Side-chain substitutions in a minibinder against a bacterial amidohydrolase family protein

The target, a bacterial amidohydrolase family protein or possibly one domain of it: MNDGHSERQSARGRAEVIGSKDLTVIFHSAQRFISTLVLDGVLERFPKLTGGVIELGAGWVPDTIRRLDHAVDIWSRSEPYLAGFKRKPSEQFQDQLRFTPYPFEDVGQLIRESMPDLYLFSSDYPHAEGGRDPIGRFTRALDGVPATQQAAFFAGNSRTLYPTL

The starting 77-residue minibinder: DDDEEEEEEEEEIEEHIRDWMRRYMRRMRRETERALERSDDEDVRDALLAEFRLFVDTLEKIFEPVRLRPDDDDDDR

A model of the two together, with the target as the first chain:
Amino acid sequence: MNDGHSERQSARGRAEVIGSKDLTVIFHSAQRFISTLVLDGVLERFPKLTGGVIELGAGWVPDTIRRLDHAVDIWSRSEPYLAGFKRKPSEQFQDQLRFTPYPFEDVGQLIRESMPDLYLFSSDYPHAEGGRDPIGRFTRALDGVPATQQAAFFAGNSRTLYPTL
Amino acid sequence: DDDEEEEEEEEEIEEHIRDWMRRYMRRMRRETERALERSDDEDVRDALLAEFRLFVDTLEKIFEPVRLRPDDDDDDR
Repeated sequence: MNDGHSERQSARGRAEVIGSKDLTVIFHSAQRFISTLVLDGVLERFPKLTGGVIELGAGWVPDTIRRLDHAVDIWSRSEPYLAGFKRKPSEQFQDQLRFTPYPFEDVGQLIRESMPDLYLFSSDYPHAEGGRDPIGRFTRALDGVPATQQAAFFAGNSRTLYPTL
Repeated sequence: DDDEEEEEEEEEIEEHIRDWMRRYMRRMRRETERALERSDDEDVRDALLAEFRLFVDTLEKIFEPVRLRPDDDDDDR
């Protein structure tokens, strides 16, 4: 009932719709932003630029990479600037972008469907009930993933974003 | 001094990203306006505006943090 801050939330007793609907759509804006950034050639032109999508989940990332790689491959004939990419989108992602999965996402599967370097541990996702025991959930999802990739997830992969910690 | 060359490169990248971001935000605003024109449902219009504001408010999370290079010659050692 009392969520602390929203004057609009208290007016009619409406459930906070942004809770559930935001979870299902909030990554769409990030997906579009990153896809546009890549297809406009920004990462290709500036290979030292790094960035990430923090606290918006990562379940959308493997499919997005595949779609972007296909788009560059398919449209290279009609959009010659794409044919000039020296690194395909998946390589640009691996080199320059990092993402934080939610604890309820299967990070082991995300790694198998994409690349291990992409994903960072984060425990600070807001307190939905599905957020309990984040380290244990990720550790179980990483079962069978090589130990070096597990260590990279918990610490090493963040060095792309934060080279001096 | 090598520091001037690195600062010049970083400034060029940041200005390009800032210009790109400005163009991207203008595009998103126009698309939101077009979606509003197609809807006569007040609840849908309110949701479209709230989604746009949420996206604007979370832009730092989308591209945070931006680091231009790993630096293996930093002087804290």

The site combined a hydrophobic patch (target F33, L37, V42, F46 and L49) with a strand running through target G52 and charged residues around the rim. The binder laid two helices and a short strand against it. All structures and outcomes here were computed from modelled complexes, and none was measured. Each candidate was built on the best design so far, the incumbent, and compared with it.

The I62Y variant was predicted to lose affinity. I62, on the binder's strand, had rested against target A30 and F33, and with tyrosine there the complex could not be modelled reliably. A larger ring with a polar hydroxyl may have fitted that spot poorly. The starting design stayed.

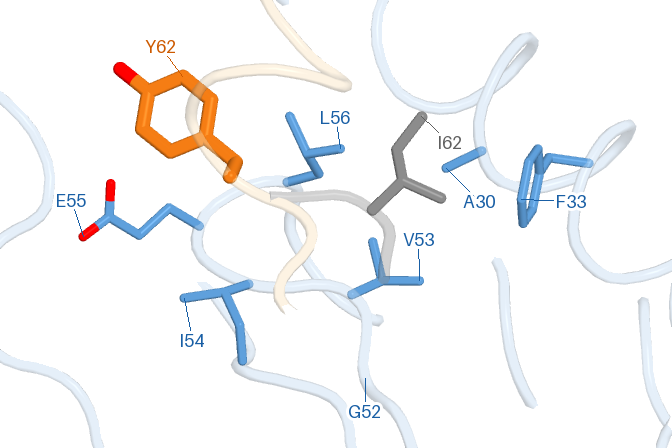
I62Y overlaid on the earlier pose near target A30 and F33, with the old side chain gray, the new one orange and target residues blue. The close-ups each come from a single predicted structure, whose polar contacts are dashed; the text goes by what most predictions agree on, which may be fewer bonds.

Checked in silico, R27Y, E31D, L54I and P70V together looked like a downgrade, again without a trustworthy pose. On the binder's first helix, R27 had sat near the like-charged target R32, while E31 formed a salt bridge to it. Binder L54, on the second helix, had touched target I26, and loop residue P70 had no lasting contact. Shortening E31 or branching L54 could have hurt, but no single cause could be assigned, and the set was dropped.

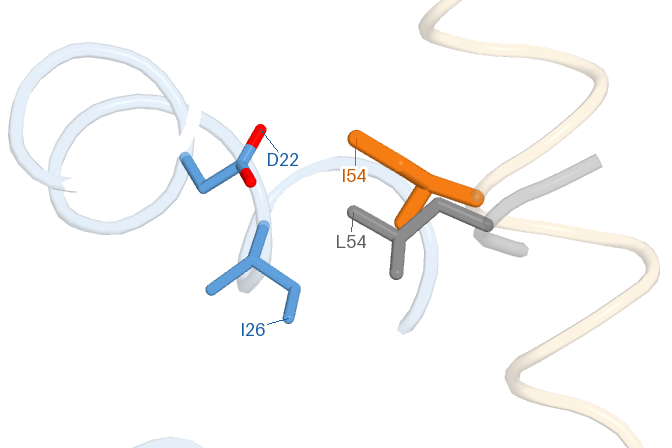
L54I overlaid on the earlier pose, beside target D22 and I26.

Once L68R was introduced, the predicted interaction weakened and no dependable pose emerged. L68, in the binder's tail loop, had only grazed target L49, too little contact to explain the result. Leucine was kept.

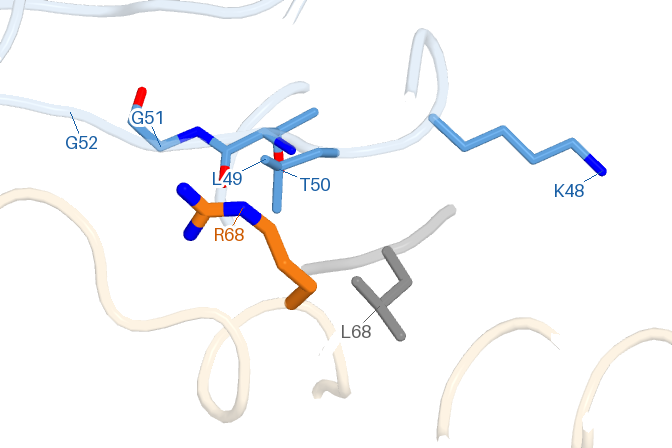
L68R overlaid on the earlier pose, beside target K48 through G52.

The variant with M28W, L54Y, I62M and F63I lost computed affinity and could not be placed with confidence. Binder M28, L54 and I62 had lain against target R32, I26 and the A30/F33 pair, respectively. Binder F63 had covered target F33, L37, L49 and G51 while its backbone hydrogen-bonded to G52. Removing that ring was a plausible cost, though it was not tested alone, and the candidate was discarded.

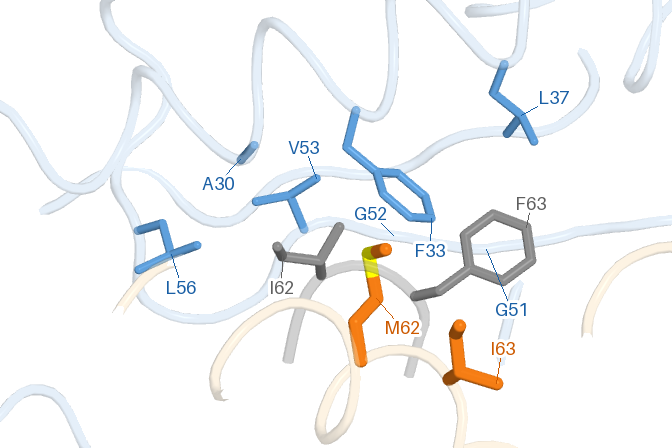
F63I and I62M overlaid on the earlier pose, near target A30, F33, L37 and G52.

Checked in silico, R67Q looked like a wash. The binder's loop arginine had brushed target K48, T50 and P163, and glutamine merely brushed L49. Neither seemed to contribute much in this pose, so the incumbent stood.

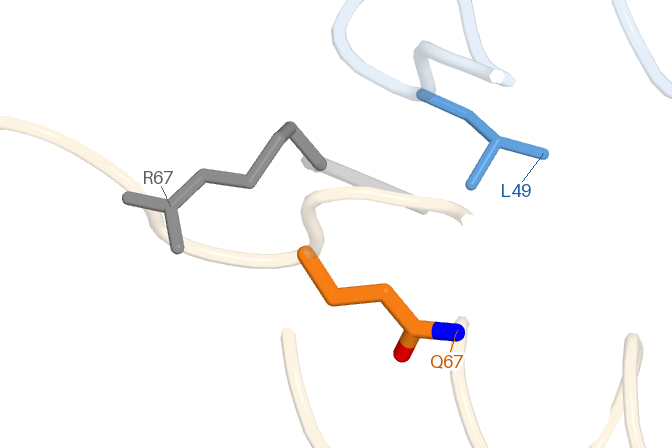
R67Q beside target L49, with the old binder overlaid on the new pose.

With P65N in place, the modelled interaction strengthened. Proline on the binder's strand had leaned on target L161 and Y162. Asparagine contacted target G52 and I54, made a backbone hydrogen bond with G52, and hydrogen-bonded to Y162. Proline has no backbone NH to donate, so replacing it probably freed the strand to pair differently. The pose shifted: binder E10 replaced E9 in a salt bridge to target K48, binder K61 lost its backbone bond to target I54, and binder F63 left target L37. This became the incumbent.

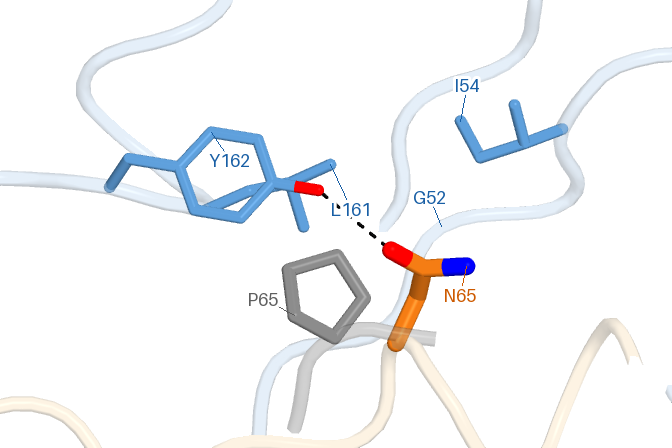
P65N with target G52, I54, L161 and Y162.

The D46N variant kept about the same predicted affinity. Neither side chain held a steady target contact from this position on the binder's second helix. Elsewhere, binder L54 gained contact with target I26 and binder Y24 lost its hydrogen bond to the target F33 backbone. The substitution was not adopted.

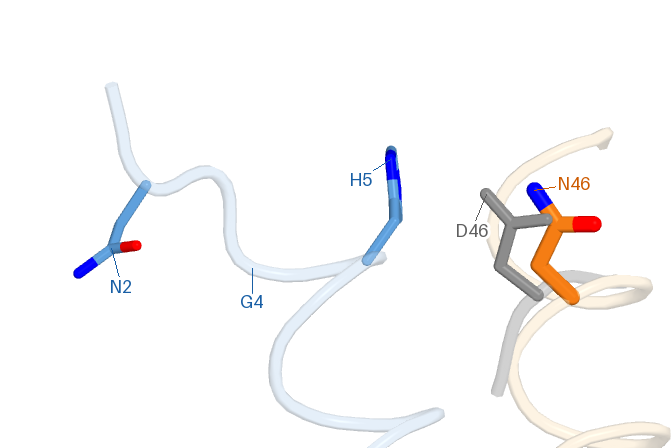
D46N with target N2, G4 and H5.

Checked in silico, L59F looked like a downgrade. At this position on the binder's second helix, both leucine and phenylalanine touched target F33. The ring gained no new partner and may have been too bulky, but the contacts left the loss unexplained. L59 stayed.

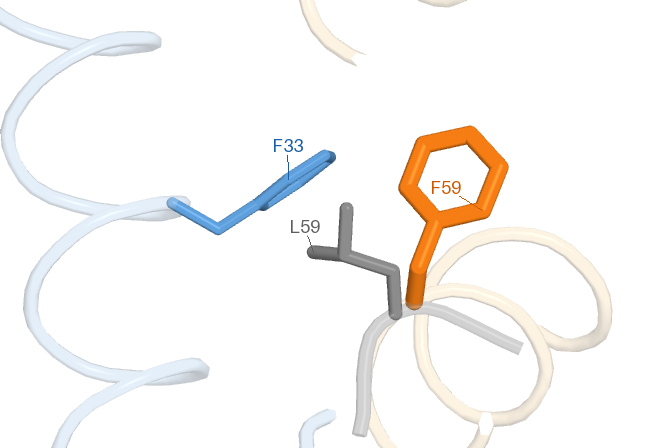
L59F against target F33.

Once N65Y was introduced, the computed interaction weakened. Tyrosine lay against target I54 and Y162, but the backbone bond with G52 and the hydrogen bond to Y162 were gone. Tyrosine has a backbone NH too, so removing proline was apparently not the whole story: a compact polar side chain seemed to suit this part of the binder's strand. Asparagine was retained.

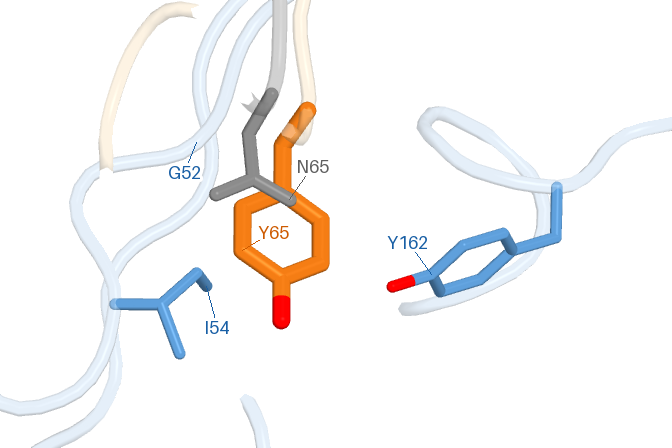
N65Y with target G52, I54 and Y162.

The E64F variant gained a great deal of predicted affinity. Glutamate on the binder's strand had made no stable contact, whereas phenylalanine settled against target F33, L37, L49 and G51, the patch binder F63 had covered at the start. Burying a ring there likely drove the gain. The pose shifted again, and binder F63 now paired with the target G52 backbone and touched I54, while binder N65 had moved from target G52 to T50. Binder E9 recovered the salt bridge to target K48, and binder E12 formed one with target R45. This candidate took over as incumbent.

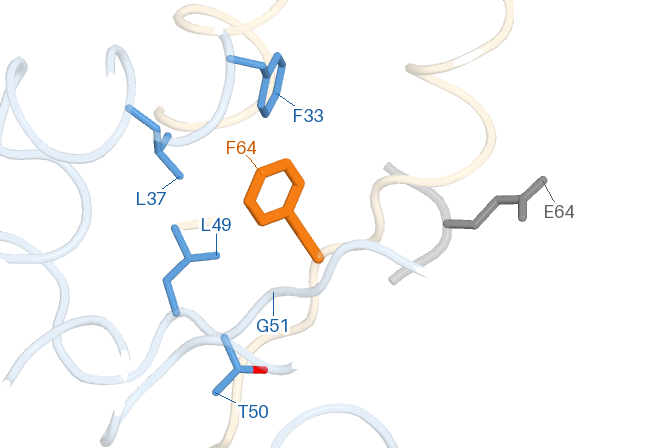
E64F with target F33, L37, L49 and G51, with the old binder overlaid on the new pose.

Checked in silico, D46R made no real difference. Binder position 46 still had no persistent partner, which probably explained why even a charge reversal went unnoticed. The incumbent was unchanged.

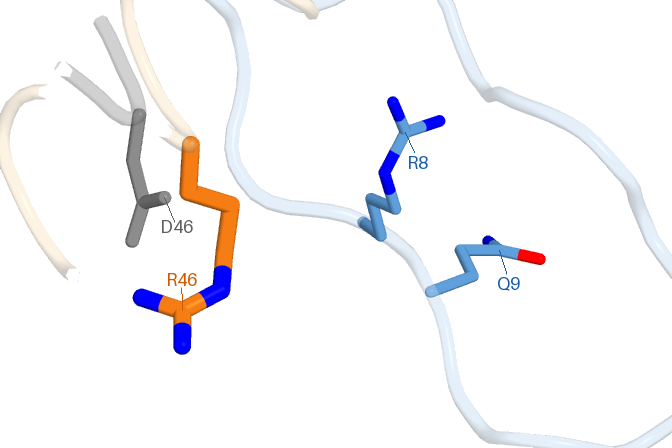
D46R with target R8 and Q9.

After H16F, D46R, F63H and R77N went in together, the predicted interaction persisted much as before. Binder F16 kept histidine's contacts with target V42 and F46 and added R45. Binder H63 kept target G52 and I54, reached L161 and hydrogen-bonded to Y162. Binder R46 stayed out of contact, and N77 lost a faint touch on target P47. The binder's E12 salt bridge and the bond from its N65 to the target L161 backbone disappeared, so gains and losses may have cancelled. Nothing was carried forward.

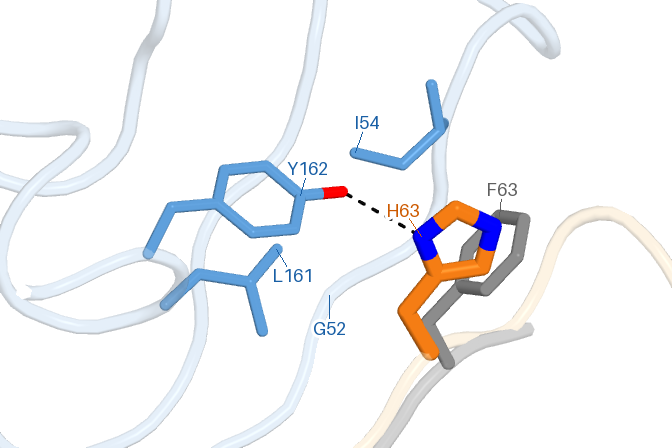
F63H with target G52, I54, L161 and Y162.

The I17D variant suffered a large drop in predicted affinity, leaving no credible pose. I17, on the binder's first helix, had only lightly touched target L37, V42 and L49, but those neighbours are all hydrophobic. A carboxylate there would probably shed water with nothing to compensate, and could also destabilize the helix. It was rejected.

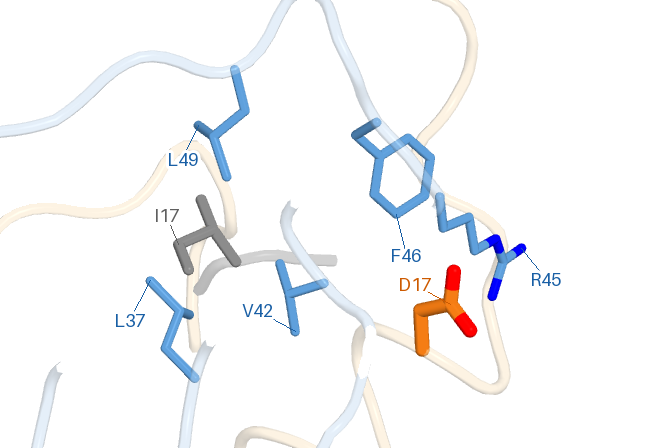
I17D overlaid on the earlier pose, near target L37, V42, F46 and L49.

Checked in silico, the combination of E31D, D46E, E51R and N65D looked like a downgrade. Binder D31 preserved the salt bridge to target R32, E46 made no steady contact, and R51 just grazed target H28. Binder D65 kept its hydrogen bonds with target T50 and touched P163, but lost the bond to the L161 backbone. Aspartate cannot donate to a carbonyl as asparagine can, which may have mattered, though the cause was not isolated. The incumbent held.

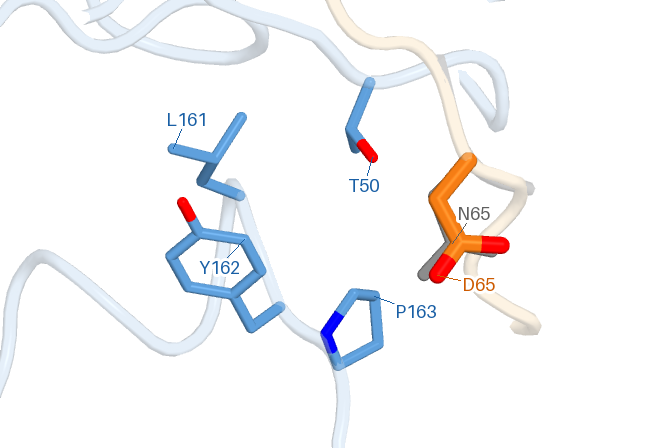
N65D with target T50, L161, Y162 and P163.

Once W20L, E31W, A47E and D57S were introduced, the modelled interaction weakened sharply. W20, on the binder's first helix, had spanned target F33, T36, L37 and V42 and hydrogen-bonded to D40; leucine reached only F33 and L37. Binder W31 gave up the salt bridge to target R32, while binder positions 47 and 57 remained out of contact. The pose moved, breaking the bonds from binder E9 to target K48 and from binder Y24 to target F33. Losing the indole and the E31 charge seemed the likeliest causes, and the set was abandoned.

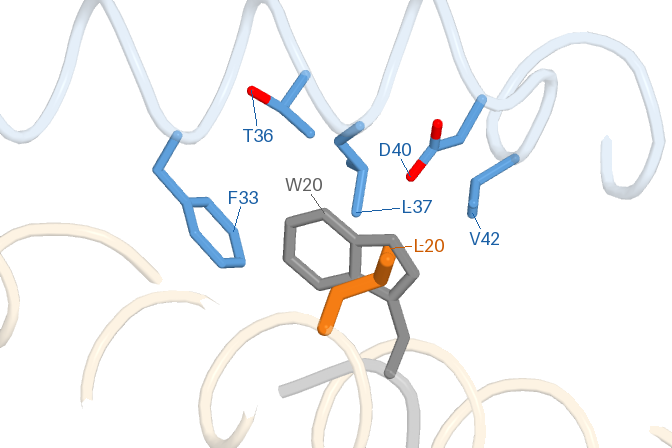
W20L with target F33, T36, L37, D40 and V42.

The variant carrying E51K, D57Y, F63R and R77Y gained predicted affinity. On the binder's second helix, Y57 reached target I18 and I26, where aspartate had made no regular contact. Binder R63 kept the backbone bond with target G52 and lay along I54 and L161, as arginine's long aliphatic stem allows. Binder K51 and Y77 had no steady partners. Binder I62 lost target A30, and binder N65 lost its bond to target L161. The added hydrophobic coverage may have helped, but the credit belonged to the set, which was adopted.

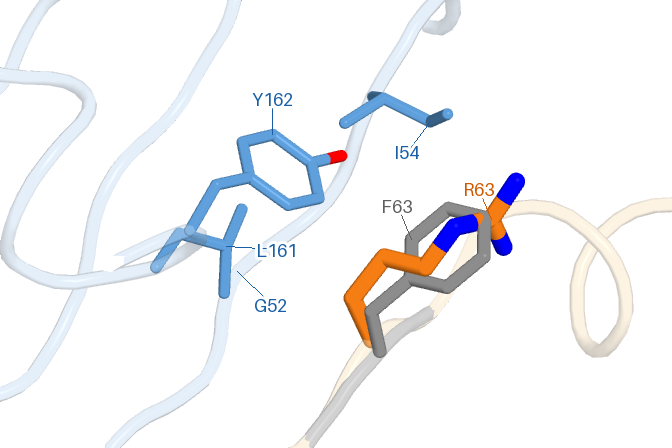
F63R with target G52, I54, L161 and Y162.

That candidate was the best overall, with a confidently modelled interface and predicted binding far better than the start. It carried E51K, D57Y, F63R, E64F, P65N and R77Y: DDDEEEEEEEEEIEEHIRDWMRRYMRRMRRETERALERSDDEDVRDALLAKFRLFVYTLEKIRFNVRLRPDDDDDDY

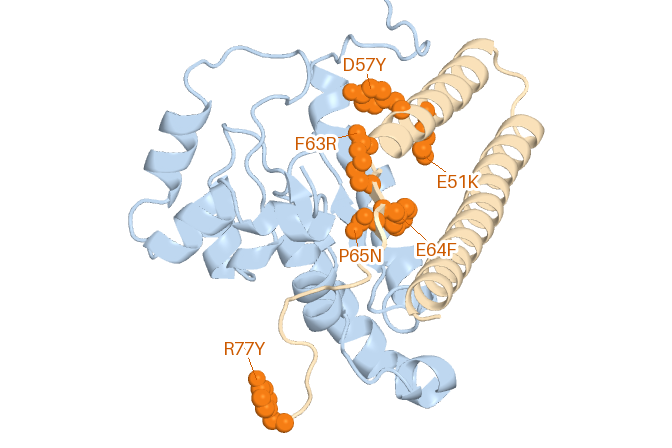
The final complex, with the target pale blue, the binder pale orange and side chains that differ from the start as orange spheres.

The predictions favored covering the target's F33/L37/L49 patch with large hydrophobic side chains, most clearly phenylalanine at binder 64, alongside W20 with its hydrogen bond to target D40. They favored a binder strand paired with target T50 and G52, with asparagine at 65 preferred over proline or tyrosine. With F64 present, binder 63 appeared to accept histidine or arginine, and binder 46 tolerated varied charges. At the rim, the best model had binder Y57 on target I18 and I26, and salt bridges from binder E9, R27, E31, K61 and R67 to target K48, D40, R32, E55 and D95, respectively, though their individual worth was not established. The predictions argued against aspartate at binder 17, aromatic replacements for binder L59 or I62, arginine at binder 68 and, less certainly, shrinking W20 or removing the acid at binder 31.